Client: The target is a cytochrome b5 heme-binding domain-containing protein from a eukaryote: MERRLGAVELSKYNGRDEAPIYISVKGVVYDCSAAAEFYGPGASYHVFAGKEVSRCLAKMLISDEEANAGWCNLTEEHREALDEWSAKYNEKYPVVGRFLPDDQFEERGAAMEP

The starting binder is an antibody Fv, with heavy (HC) and light (LC) chains each numbered sequentially: VH: EVQLQESGPSLVKPSQTLSLTCSVTGDSVKYPYWSWIRKFPGNKLEYMGYILFDEERGYHPSLKSRISITRDTSKNQHYLQLSSVTTEDTATYYCANIYNGYWGEGTLVTVSA VL: DIVLTQSPATLSVTPGDSVSLSCRASQSIRRRLHWYQQKSHESPRLLIKYASTLESGIPSRFSGSGSGTDFTLSINSVETEDFGMYFCQQNLELLVTFGGGTKLEIK

Structure prediction before any mutation:
Amino acid sequence: MERRLGAVELSKYNGRDEAPIYISVKGVVYDCSAAAEFYGPGASYHVFAGKEVSRCLAKMLISDEEANAGWCNLTEEHREALDEWSAKYNEKYPVVGRFLPDDQFEERGAAMEP
Amino acid sequence: EVQLQESGPSLVKPSQTLSLTCSVTGDSVKYPYWSWIRKFPGNKLEYMGYILFDEERGYHPSLKSRISITRDTSKNQHYLQLSSVTTEDTATYYCANIYNGYWGEGTLVTVSA
Amino acid sequence: DIVLTQSPATLSVTPGDSVSLSCRASQSIRRRLHWYQQKSHESPRLLIKYASTLESGIPSRFSGSGSGTDFTLSINSVETEDFGMYFCQQNLELLVTFGGGTKLEIK
């Protein structure tokens, strides 16, 4: 049975208060709790915990500036990088479910630099 | 922005281990990919290997048995170790984030008896 | 392992000449090909990314073209500051490779 998690629900799974760590890549939500040394509270890459990070990974930046935003306007090169990152997450982490975009998801992405 | 600086010995004897440090200033946490490159006296560049933010590593096949790239995020540093060096390892060594175009100044390491 | 072959090894020109440098890949790397300049005692400097995109701050006399296996760096009206080494580099995979280089020197 596939869970569907919107941004608000996903944000609860950020490793705080012993919560699991979930990260969404290409709309697939992964349980990254085994990687708490990277994504847990106080860790260097905690900025990704509980977020949809496709745009961030596509651009090779560990930042939440473009989190939770649609990636349809990425360049071909950024999309290729995103596909490689997606394959890596799929190899490393169990799938929890799918990310459920809100009504503004694609608009936010379209307003960002490709 | 970030700045990178290599440090370590400039002279190493054959069969020893070459150890270099890359010190990064600035917001290094933003960048997921760090690498070492060397330039030989004949102006040939060799990509030695990389380390990702999640500690995945990849190494040039010719170096795989004697190279190690590691990091210490708390110090904003990453490291190169190259064991069993020979005179053929004499080169200028660079640390870099090649995806984002940041390079260190390079450090010349001479391997000589 | 993806091999990049650059030609010619050395190109001797007079300032004002227009030149083209070649890089050929052993397999398709799509547009994942980048060009660097390196002058004596300096670190490599990125000129062109993704085959044809000019890096910020690089003079417009530099341009790149190609895809797949055959790539070209062009310099329209070479200036004295352009002499040095030029390398192509591919990043189809995280473990990247460099070409052997082309030396651009004054005639």
């Amino acid at each position: 049975m596939e869970r569907r998690l919107g941004a608000v629900e996903l944000s609860k799974y950020n490793g705080r208060d012993e919560a699991p760590i979930y990260i969404s890549v290409k709309g697939v939500v992964y349980d990254c709790s085994a990687a708490a040394e990277f994504y847990g509270p106080g860790a260097s890459y905690h900025v990704f915990a509980g977020k949809e990070v496709s745009r961030c990974l596509a651009k090779m930046l560990i930042s939440d500036e473009e989190a939770n935003a649609g990636w349809c306007n990425l360049t071909e090169e950024h999309r290729e990088a995103l596909d490689e990152w997606s394959a890596k997450y799929n190899e490393k982490y169990p799938v929890v479910g799918r990310f459920l975009p809100d009504d503004q998801f694609e608009e936010r992405g379209a307003a960002m630099e490709p | 922005e970030v700045q990178l600086q290599e440090s370590g010995p400039s002279l190493v004897k054959p069969s020893q281990t070459l150890s270099l440090t890359c010190s990064v200033t600035g917001d290094s946490v933003k960048y997921p990919y760090w690498s070492w490159i060397r330039k030989f006296p004949g102006n040939k560049l060799e990509y030695m290997g990389y380390i990702l933010f999640d500690e995945e590593r990849g190494y040039h096949p010719s170096l795989k048995s004697r190279i190690s790239i590691t990091r210490d995020t708390s110090k904003n540093q990453h490291y190169l170790q190259l064991s069993s060096v020979t005179t053929e390892d004499t080169a200028t060594y660079y640390c870099a984030n090649i995806y984002n175009g940041y390079w260190g100044e390079g450090t010349l390491v001479t391997v000589s008896a | 392992d993806i091999v990049l072959t650059q030609s010619p090894a050395t190109l001797s020109v007079t300032p004002g000449d227009s030149v083209s440098l070649s890089c050929r890949a052993s397999q398709s790397i799509r547009r994942r090909l980048h060009w660097y300049q390196q002058k004596s005692h300096e670190s490599p400097r990125l000129l062109i990314k993704y085959a044809s995109t000019l890096e910020s701050g690089i003079p417009s006399r530099f341009s790149g073209s190609g895809s797949g296996t055959d790539f070209t760096l062009s310099i329209n009206s070479v200036e004295t500051e352009d002499f040095g080494m030029y390398f192509c580099q591919q990043n189809l995979e995280l473990l990247v490779t460099f070409g052997g280089g082309t030396k651009l020197e004054i005639k």

What does the site look like?

Consultant: The target's loops contribute Ser44, Tyr45, Met60, Leu61 and Ile62. Its helices supply aromatics (Phe38, Tyr39, Trp85, Tyr89), glutamates (Glu76, Glu77, Glu80, Glu84), lysines (Lys59, Lys88, Lys92) and Ala81. Every structure and binding outcome here is predicted, not measured. The starting antibody has no reliable pose on the target.

Client: What's the likely effect of HC Asn100His?

Consultant: Likely a gain in binding, making this the current lead. The antibody now settles into a pose, with this CDR-H3 histidine hydrogen-bonding to the backbone of target Lys59 and Met60 and resting against Met60 and Leu61. A ring that offers both polar atoms and a flat face plausibly suits exposed backbone beside greasy side chains.

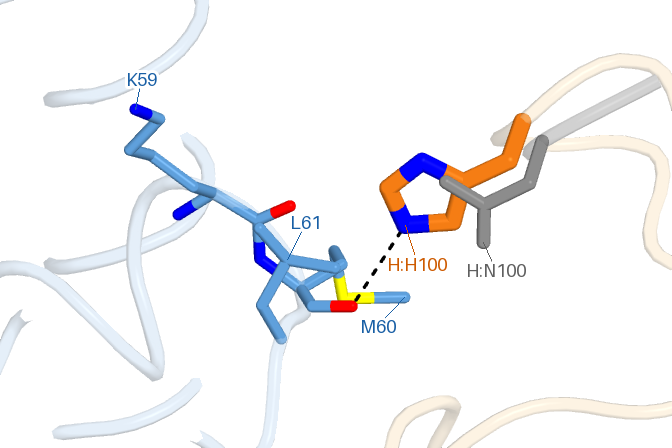
HC Asn100His near target Lys59, Met60 and Leu61, with the old side chain gray, the new one orange and the target's residues blue. Only one of the repeated predictions is pictured each time, with dashes for its possible hydrogen bonds; some don't hold up in repeat predictions, and the text doesn't count them.

Client: Does HC Leu52Ala tend to improve or spoil binding?

Consultant: It seems to do neither in the predictions, so the lead stands. Leucine in CDR-H2 lies against target Trp85, and alanine makes no lasting contact. HC Tyr33 picks up contact with Trp85, which may compensate.

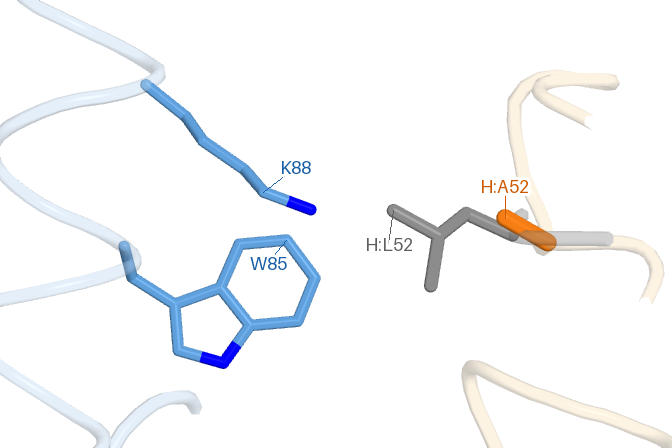
HC Leu52Ala beside target Trp85 and Lys88.

Client: What happens to binding if we go with HC Pro32Ala?

Consultant: Predicted binding gets weaker, and we keep proline. Both residues sit against target Met60 and Ile62 from CDR-H1. Alanine even adds a backbone hydrogen bond to Met60, while HC Asp54 gains a salt bridge to target Lys88. The contacts don't explain the loss; perhaps proline's rigidity holds the loop in shape.

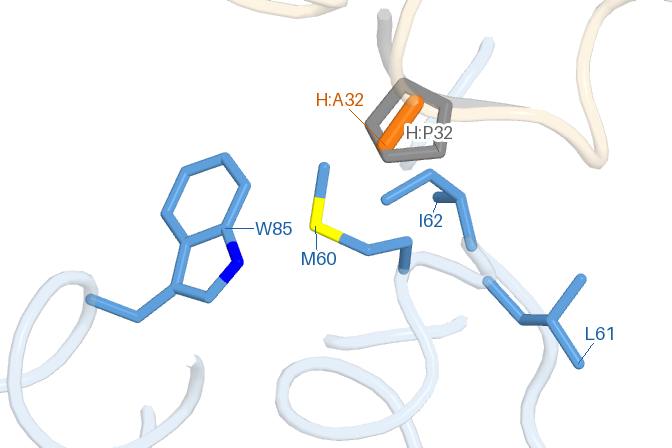
HC Pro32Ala with target Met60, Leu61, Ile62 and Trp85.

Client: Does HC Glu56Trp strengthen the hold on the target?

Consultant: No, modelled binding gets much weaker, and the mutation is dropped. The CDR-H2 glutamate forms a salt bridge with target Lys88. Tryptophan replaces that charge with a bulky neutral ring, and no dependable pose remains.

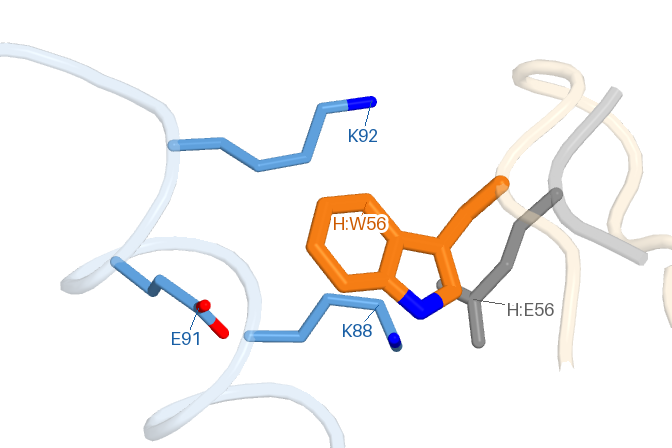
HC Glu56Trp near target Lys88, Glu91 and Lys92.

Client: Is it correct to say that HC Phe53Met + HC His100Arg outperforms the current lead?

Consultant: No, it is predicted to underperform badly and is set aside. Phe53 in CDR-H2 nestles among target Tyr39, Tyr45, Ile62 and Trp85, while His100 holds the target's Lys59 to Leu61 stretch. With both rings replaced by flexible chains, the pose becomes uncertain. I can't divide the blame between them.

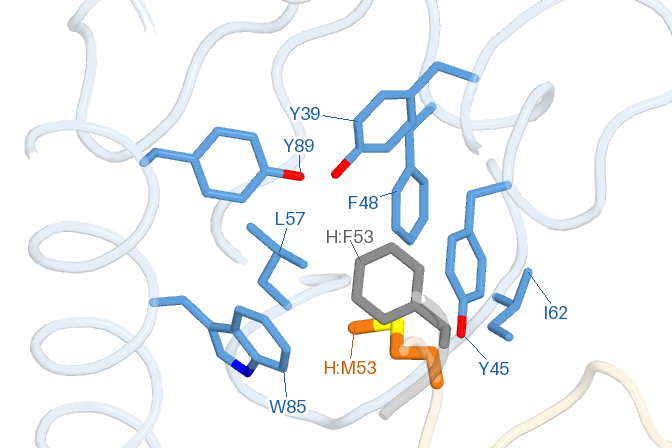
HC Phe53Met among target Tyr39, Tyr45, Ile62 and Trp85.

Client: What's the likely effect of HC Tyr31Ile + HC Phe53Tyr?

Consultant: Likely a large loss in binding, with no clear pose, so neither is kept. Tyr31 in CDR-H1 normally leans on target Leu61, and isoleucine may not reproduce that fit. Tyrosine at HC 53 brings a hydroxyl into a largely hydrophobic cluster. Either change could be responsible.

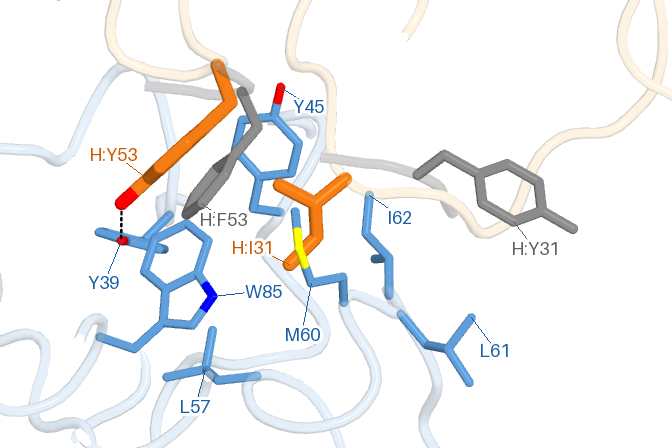
HC Tyr31Ile + HC Phe53Tyr with target Tyr39, Tyr45, Leu61, Ile62 and Trp85.

Client: Does HC Lys30Gln tend to help or hurt?

Consultant: It tends to hurt predicted binding, so lysine stays. This CDR-H1 position keeps its backbone hydrogen bond to target Ile62, and glutamine adds side-chain contact there. However, HC Phe53 loses its own contact with Ile62, which may be the greater cost.

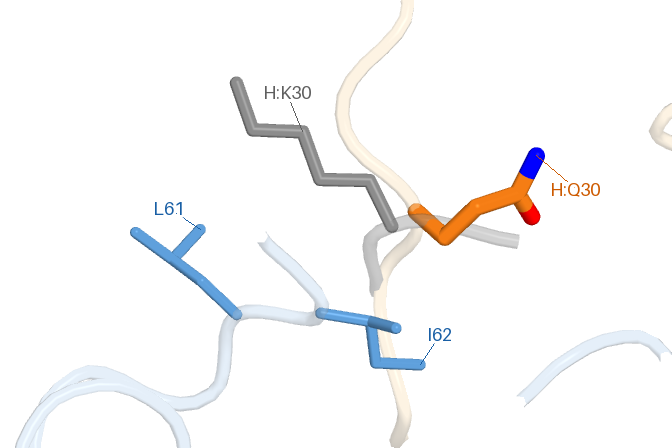
HC Lys30Gln beside target Leu61 and Ile62.

Client: What happens if we go with HC Val29Gly?

Consultant: Binding is expected to weaken, and the lead is unchanged. Valine in CDR-H1 rests on target Tyr45, whereas glycine only grazes target Ile62. HC Phe53 again loses touch with Ile62. Removing the side chain probably costs packing and loosens the loop.

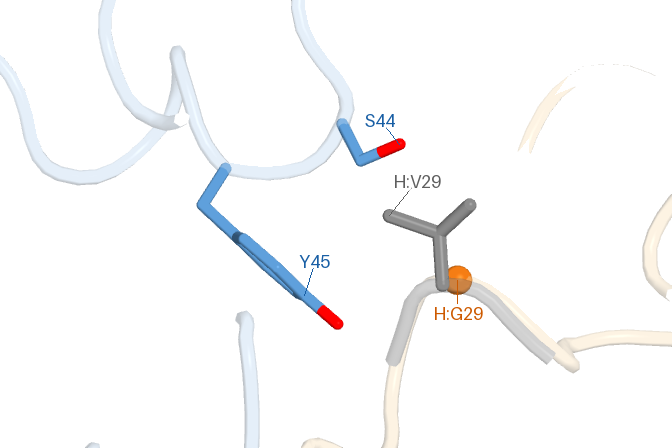
HC Val29Gly near target Ser44 and Tyr45.

Client: Does LC Arg30Lys + LC Leu92Gln strengthen binding?

Consultant: No, computed binding gets weaker, so both are discarded. In CDR-L1, lysine preserves arginine's salt bridge to target Glu80. In CDR-L3, glutamine just brushes target Glu84, as leucine does. These local contacts explain little, though HC His100 loses its packing against target Leu61, hinting at a shift across the interface.

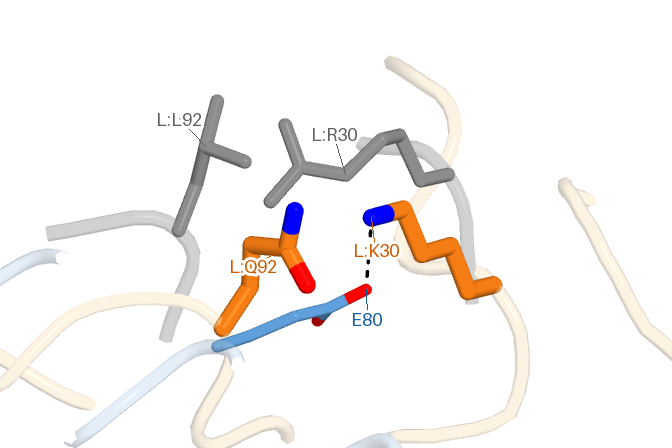
LC Arg30Lys + LC Leu92Gln with target Glu80.

Client: Would you say HC Phe53Gln outperforms the current lead?

Consultant: No, it falls far behind in the predictions, and phenylalanine stays. The ring's contacts with target Tyr39, Tyr45, Ile62 and Trp85 give way to an unresolved pose. Here the mutation stands alone, so it does show that this position matters. A polar amide is probably a poor substitute among those hydrophobic side chains.

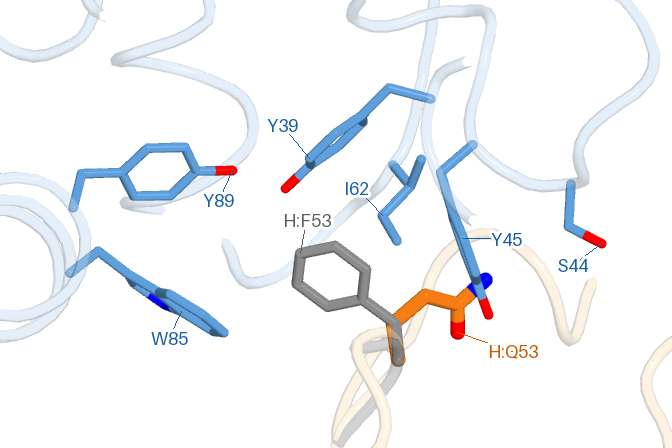
HC Phe53Gln laid onto the earlier design's pose, among target Tyr39, Tyr45, Ile62 and Trp85.

Client: What's the likely effect of HC Glu56Val?

Consultant: Likely a large loss, so we retain glutamate. Valine cannot form the salt bridge to target Lys88, and the antibody has no convincing placement. Since a small hydrophobic residue fares as poorly as tryptophan, the missing charge is a better explanation than bulk.

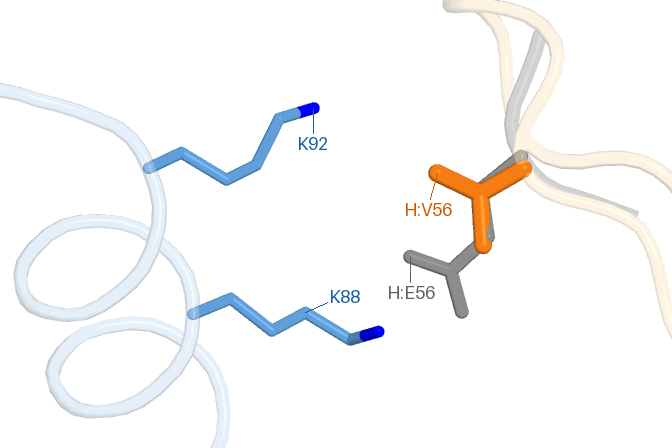
HC Glu56Val laid onto the earlier design's pose, near target Lys88 and Lys92.

Client: Does HC Tyr99Trp tend to improve or spoil binding?

Consultant: Neither, as far as the predictions go, and the lead keeps tyrosine. Both rings in CDR-H3 lie against target Met60, so the position appears to tolerate either. With tryptophan, neighboring HC His100 loses its hydrogen bond to the Met60 backbone, without an evident net cost.

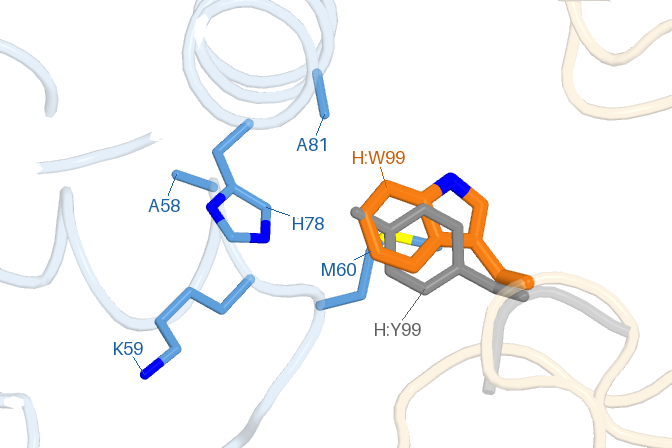
HC Tyr99Trp with target Lys59, Met60, His78 and Ala81.

Client: What happens to binding with LC Glu93Phe?

Consultant: Predicted binding improves greatly, and this becomes the current lead. The CDR-L3 glutamate has no stable contact, whereas phenylalanine packs against target Glu84. The swap probably helps twice, by removing a negative charge near an acidic helix and by laying a ring on the carbon stretch of Glu84's side chain.

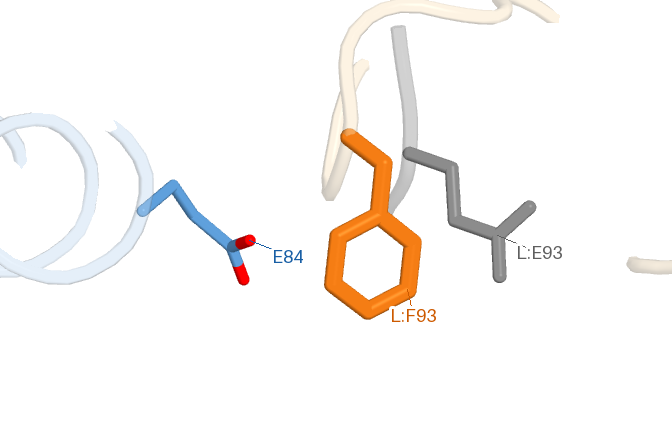
LC Glu93Phe beside target Glu84.

Client: Does HC Val29Pro + HC His100Asp tighten the hold on the target?

Consultant: No, modelled binding gets far weaker, no trustworthy pose emerges, and neither is kept. In the current lead, Val29 only skims target Ser44, Tyr45 and Ile62, while His100 bonds to the target's Lys59 backbone and contacts Met60 and Leu61. Aspartate lacks the ring and cannot normally donate a side-chain hydrogen bond. Proline could also distort CDR-H1, so the cause stays open.

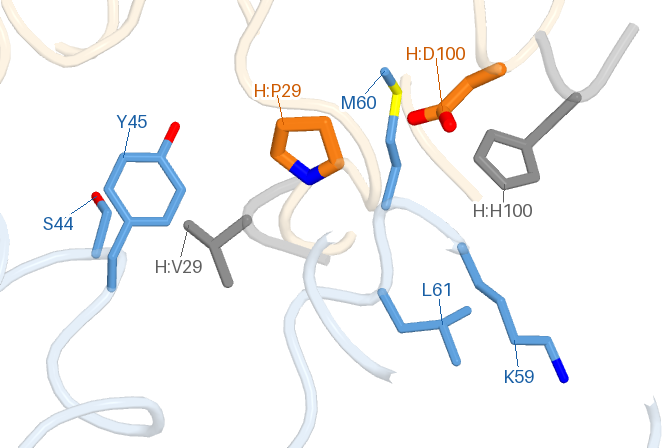
HC Val29Pro + HC His100Asp with target Ser44, Tyr45, Lys59, Met60 and Leu61.

Client: Is it fair to say HC Val29Leu + HC Arg57Thr outperforms the current lead?

Consultant: Yes, it is predicted to bind better and takes over as the current lead. The longer leucine turns valine's glancing contacts into packing against target Ser44. Position 57 in CDR-H2 makes no consistent contact as either arginine or threonine. Leucine offers the visible explanation, but an indirect benefit from threonine can't be excluded.

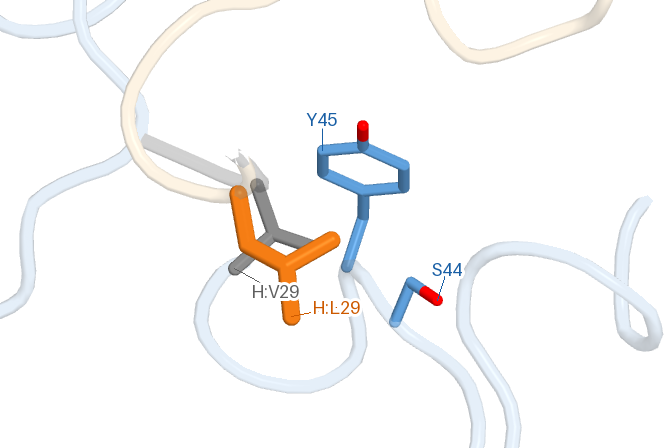
HC Val29Leu near target Ser44 and Tyr45.

Client: What's the likely effect of HC Tyr31Glu?

Consultant: Likely a steep loss, so tyrosine remains. Its packing on target Leu61 is replaced by faint contacts with target Tyr45, Met60 and Ile62. HC Lys30 loses its backbone bond to Ile62, and HC His100 loses both its bond to target Lys59 and its contact with Leu61. New packing of HC Lys30 on Ile62 and HC Leu52 on target Lys88 doesn't make up for that. Putting a charge in place of the ring seems to unsettle the grip on this hydrophobic loop.

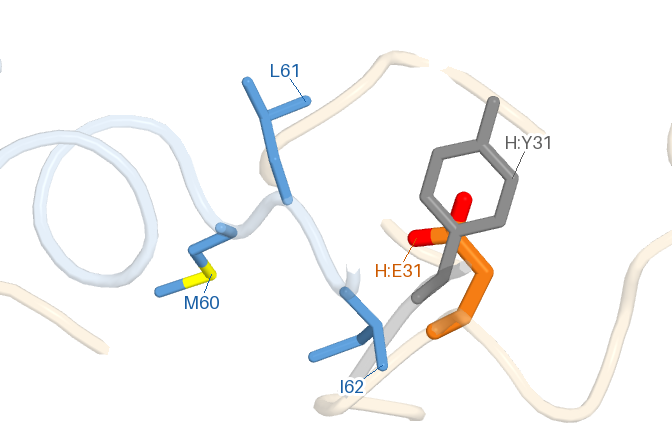
HC Tyr31Glu with target Met60, Leu61 and Ile62.

Client: Does HC Leu52Arg tend to help or hurt?

Consultant: It hurts predicted binding severely and is dropped. Leucine's contact with target Trp85 goes, and the pose is no longer well defined. Alanine is tolerated here in the earlier lead, so lost packing alone is an unlikely cause. More plausibly, a long, positive side chain fits badly near target Lys88 and Lys92.

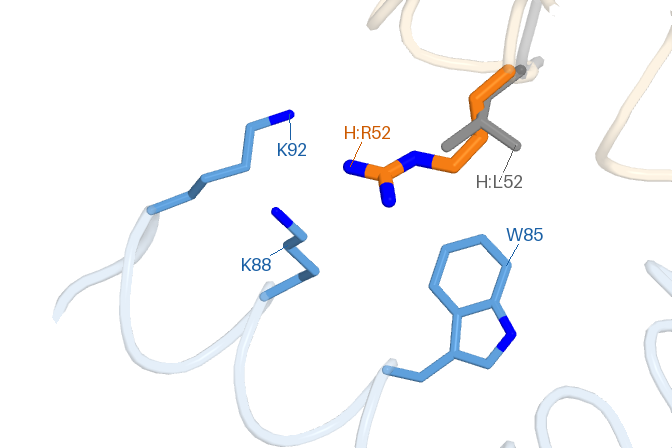
HC Leu52Arg near target Trp85, Lys88 and Lys92.

Client: What happens if we go with HC His100Asn + LC Phe93Glu?

Consultant: Binding is expected to get much weaker, so the lead holds. Both positions revert to their starting residues. Asparagine only grazes target Lys59 and Met60, losing histidine's backbone bonds and packing. Glutamate gives up phenylalanine's contacts, which in this lead span target Ala81, Glu84, Trp85 and Lys88. HC Thr73 gains a hydrogen bond to target Ser44, and LC Arg32 a salt bridge to Glu84, but these fall short. The result agrees with the separate predicted gains from histidine and phenylalanine.

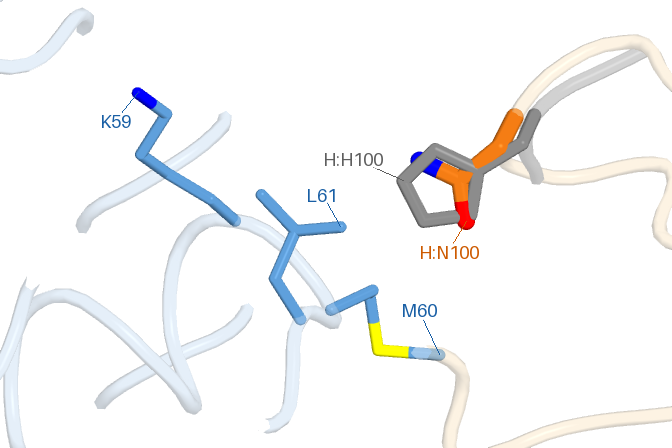
HC His100Asn beside target Lys59, Met60 and Leu61.

Client: Which design comes out best overall?

Consultant: The one carrying HC Val29Leu + HC Arg57Thr + HC Asn100His + LC Glu93Phe. It has a confidently modelled interface and far better predicted binding than the start.

Its sequence is: VH: EVQLQESGPSLVKPSQTLSLTCSVTGDSLKYPYWSWIRKFPGNKLEYMGYILFDEETGYHPSLKSRISITRDTSKNQHYLQLSSVTTEDTATYYCANIYHGYWGEGTLVTVSA VL: DIVLTQSPATLSVTPGDSVSLSCRASQSIRRRLHWYQQKSHESPRLLIKYASTLESGIPSRFSGSGSGTDFTLSINSVETEDFGMYFCQQNLFLLVTFGGGTKLEIK

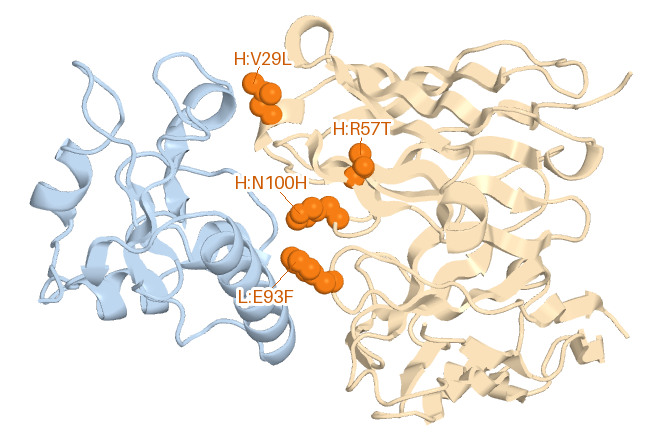
The whole final complex, with the target pale blue, the binder pale orange and side chains that differ from the start as orange spheres.

Client: So what does this target want from a binder?

Consultant: The predictions favor rings on its hydrophobic surfaces and complementary charges around them. The target's Lys59 to Ile62 stretch suits histidine at HC 100 for backbone bonds and packing, tyrosine at HC 31, proline at HC 32, and tyrosine or tryptophan at HC 99. Phenylalanine is favored at HC 53, against target Tyr39, Tyr45 and Trp85, and at LC 93, against target Ala81, Glu84, Trp85 and Lys88. Leucine at HC 29 reaches target Ser44, though its benefit is seen only together with HC Thr57.

For charges, the predictions favor glutamate at HC 56, which ends up bridging target Lys88 and Lys92. HC Asp54 also pairs with Lys92, and LC Arg30 and Arg32 with target Glu80, though no round tests these three individually.

The changes to avoid are glutamine at HC 30 or 53, glutamate at HC 31 or LC 93, arginine at HC 52, hydrophobic replacements at HC 56, and trimming HC 29 to glycine or HC 32 to alanine. An added contact is not enough by itself: predicted binding can still fall, especially when the hold on the target's Lys59 to Ile62 stretch is disturbed.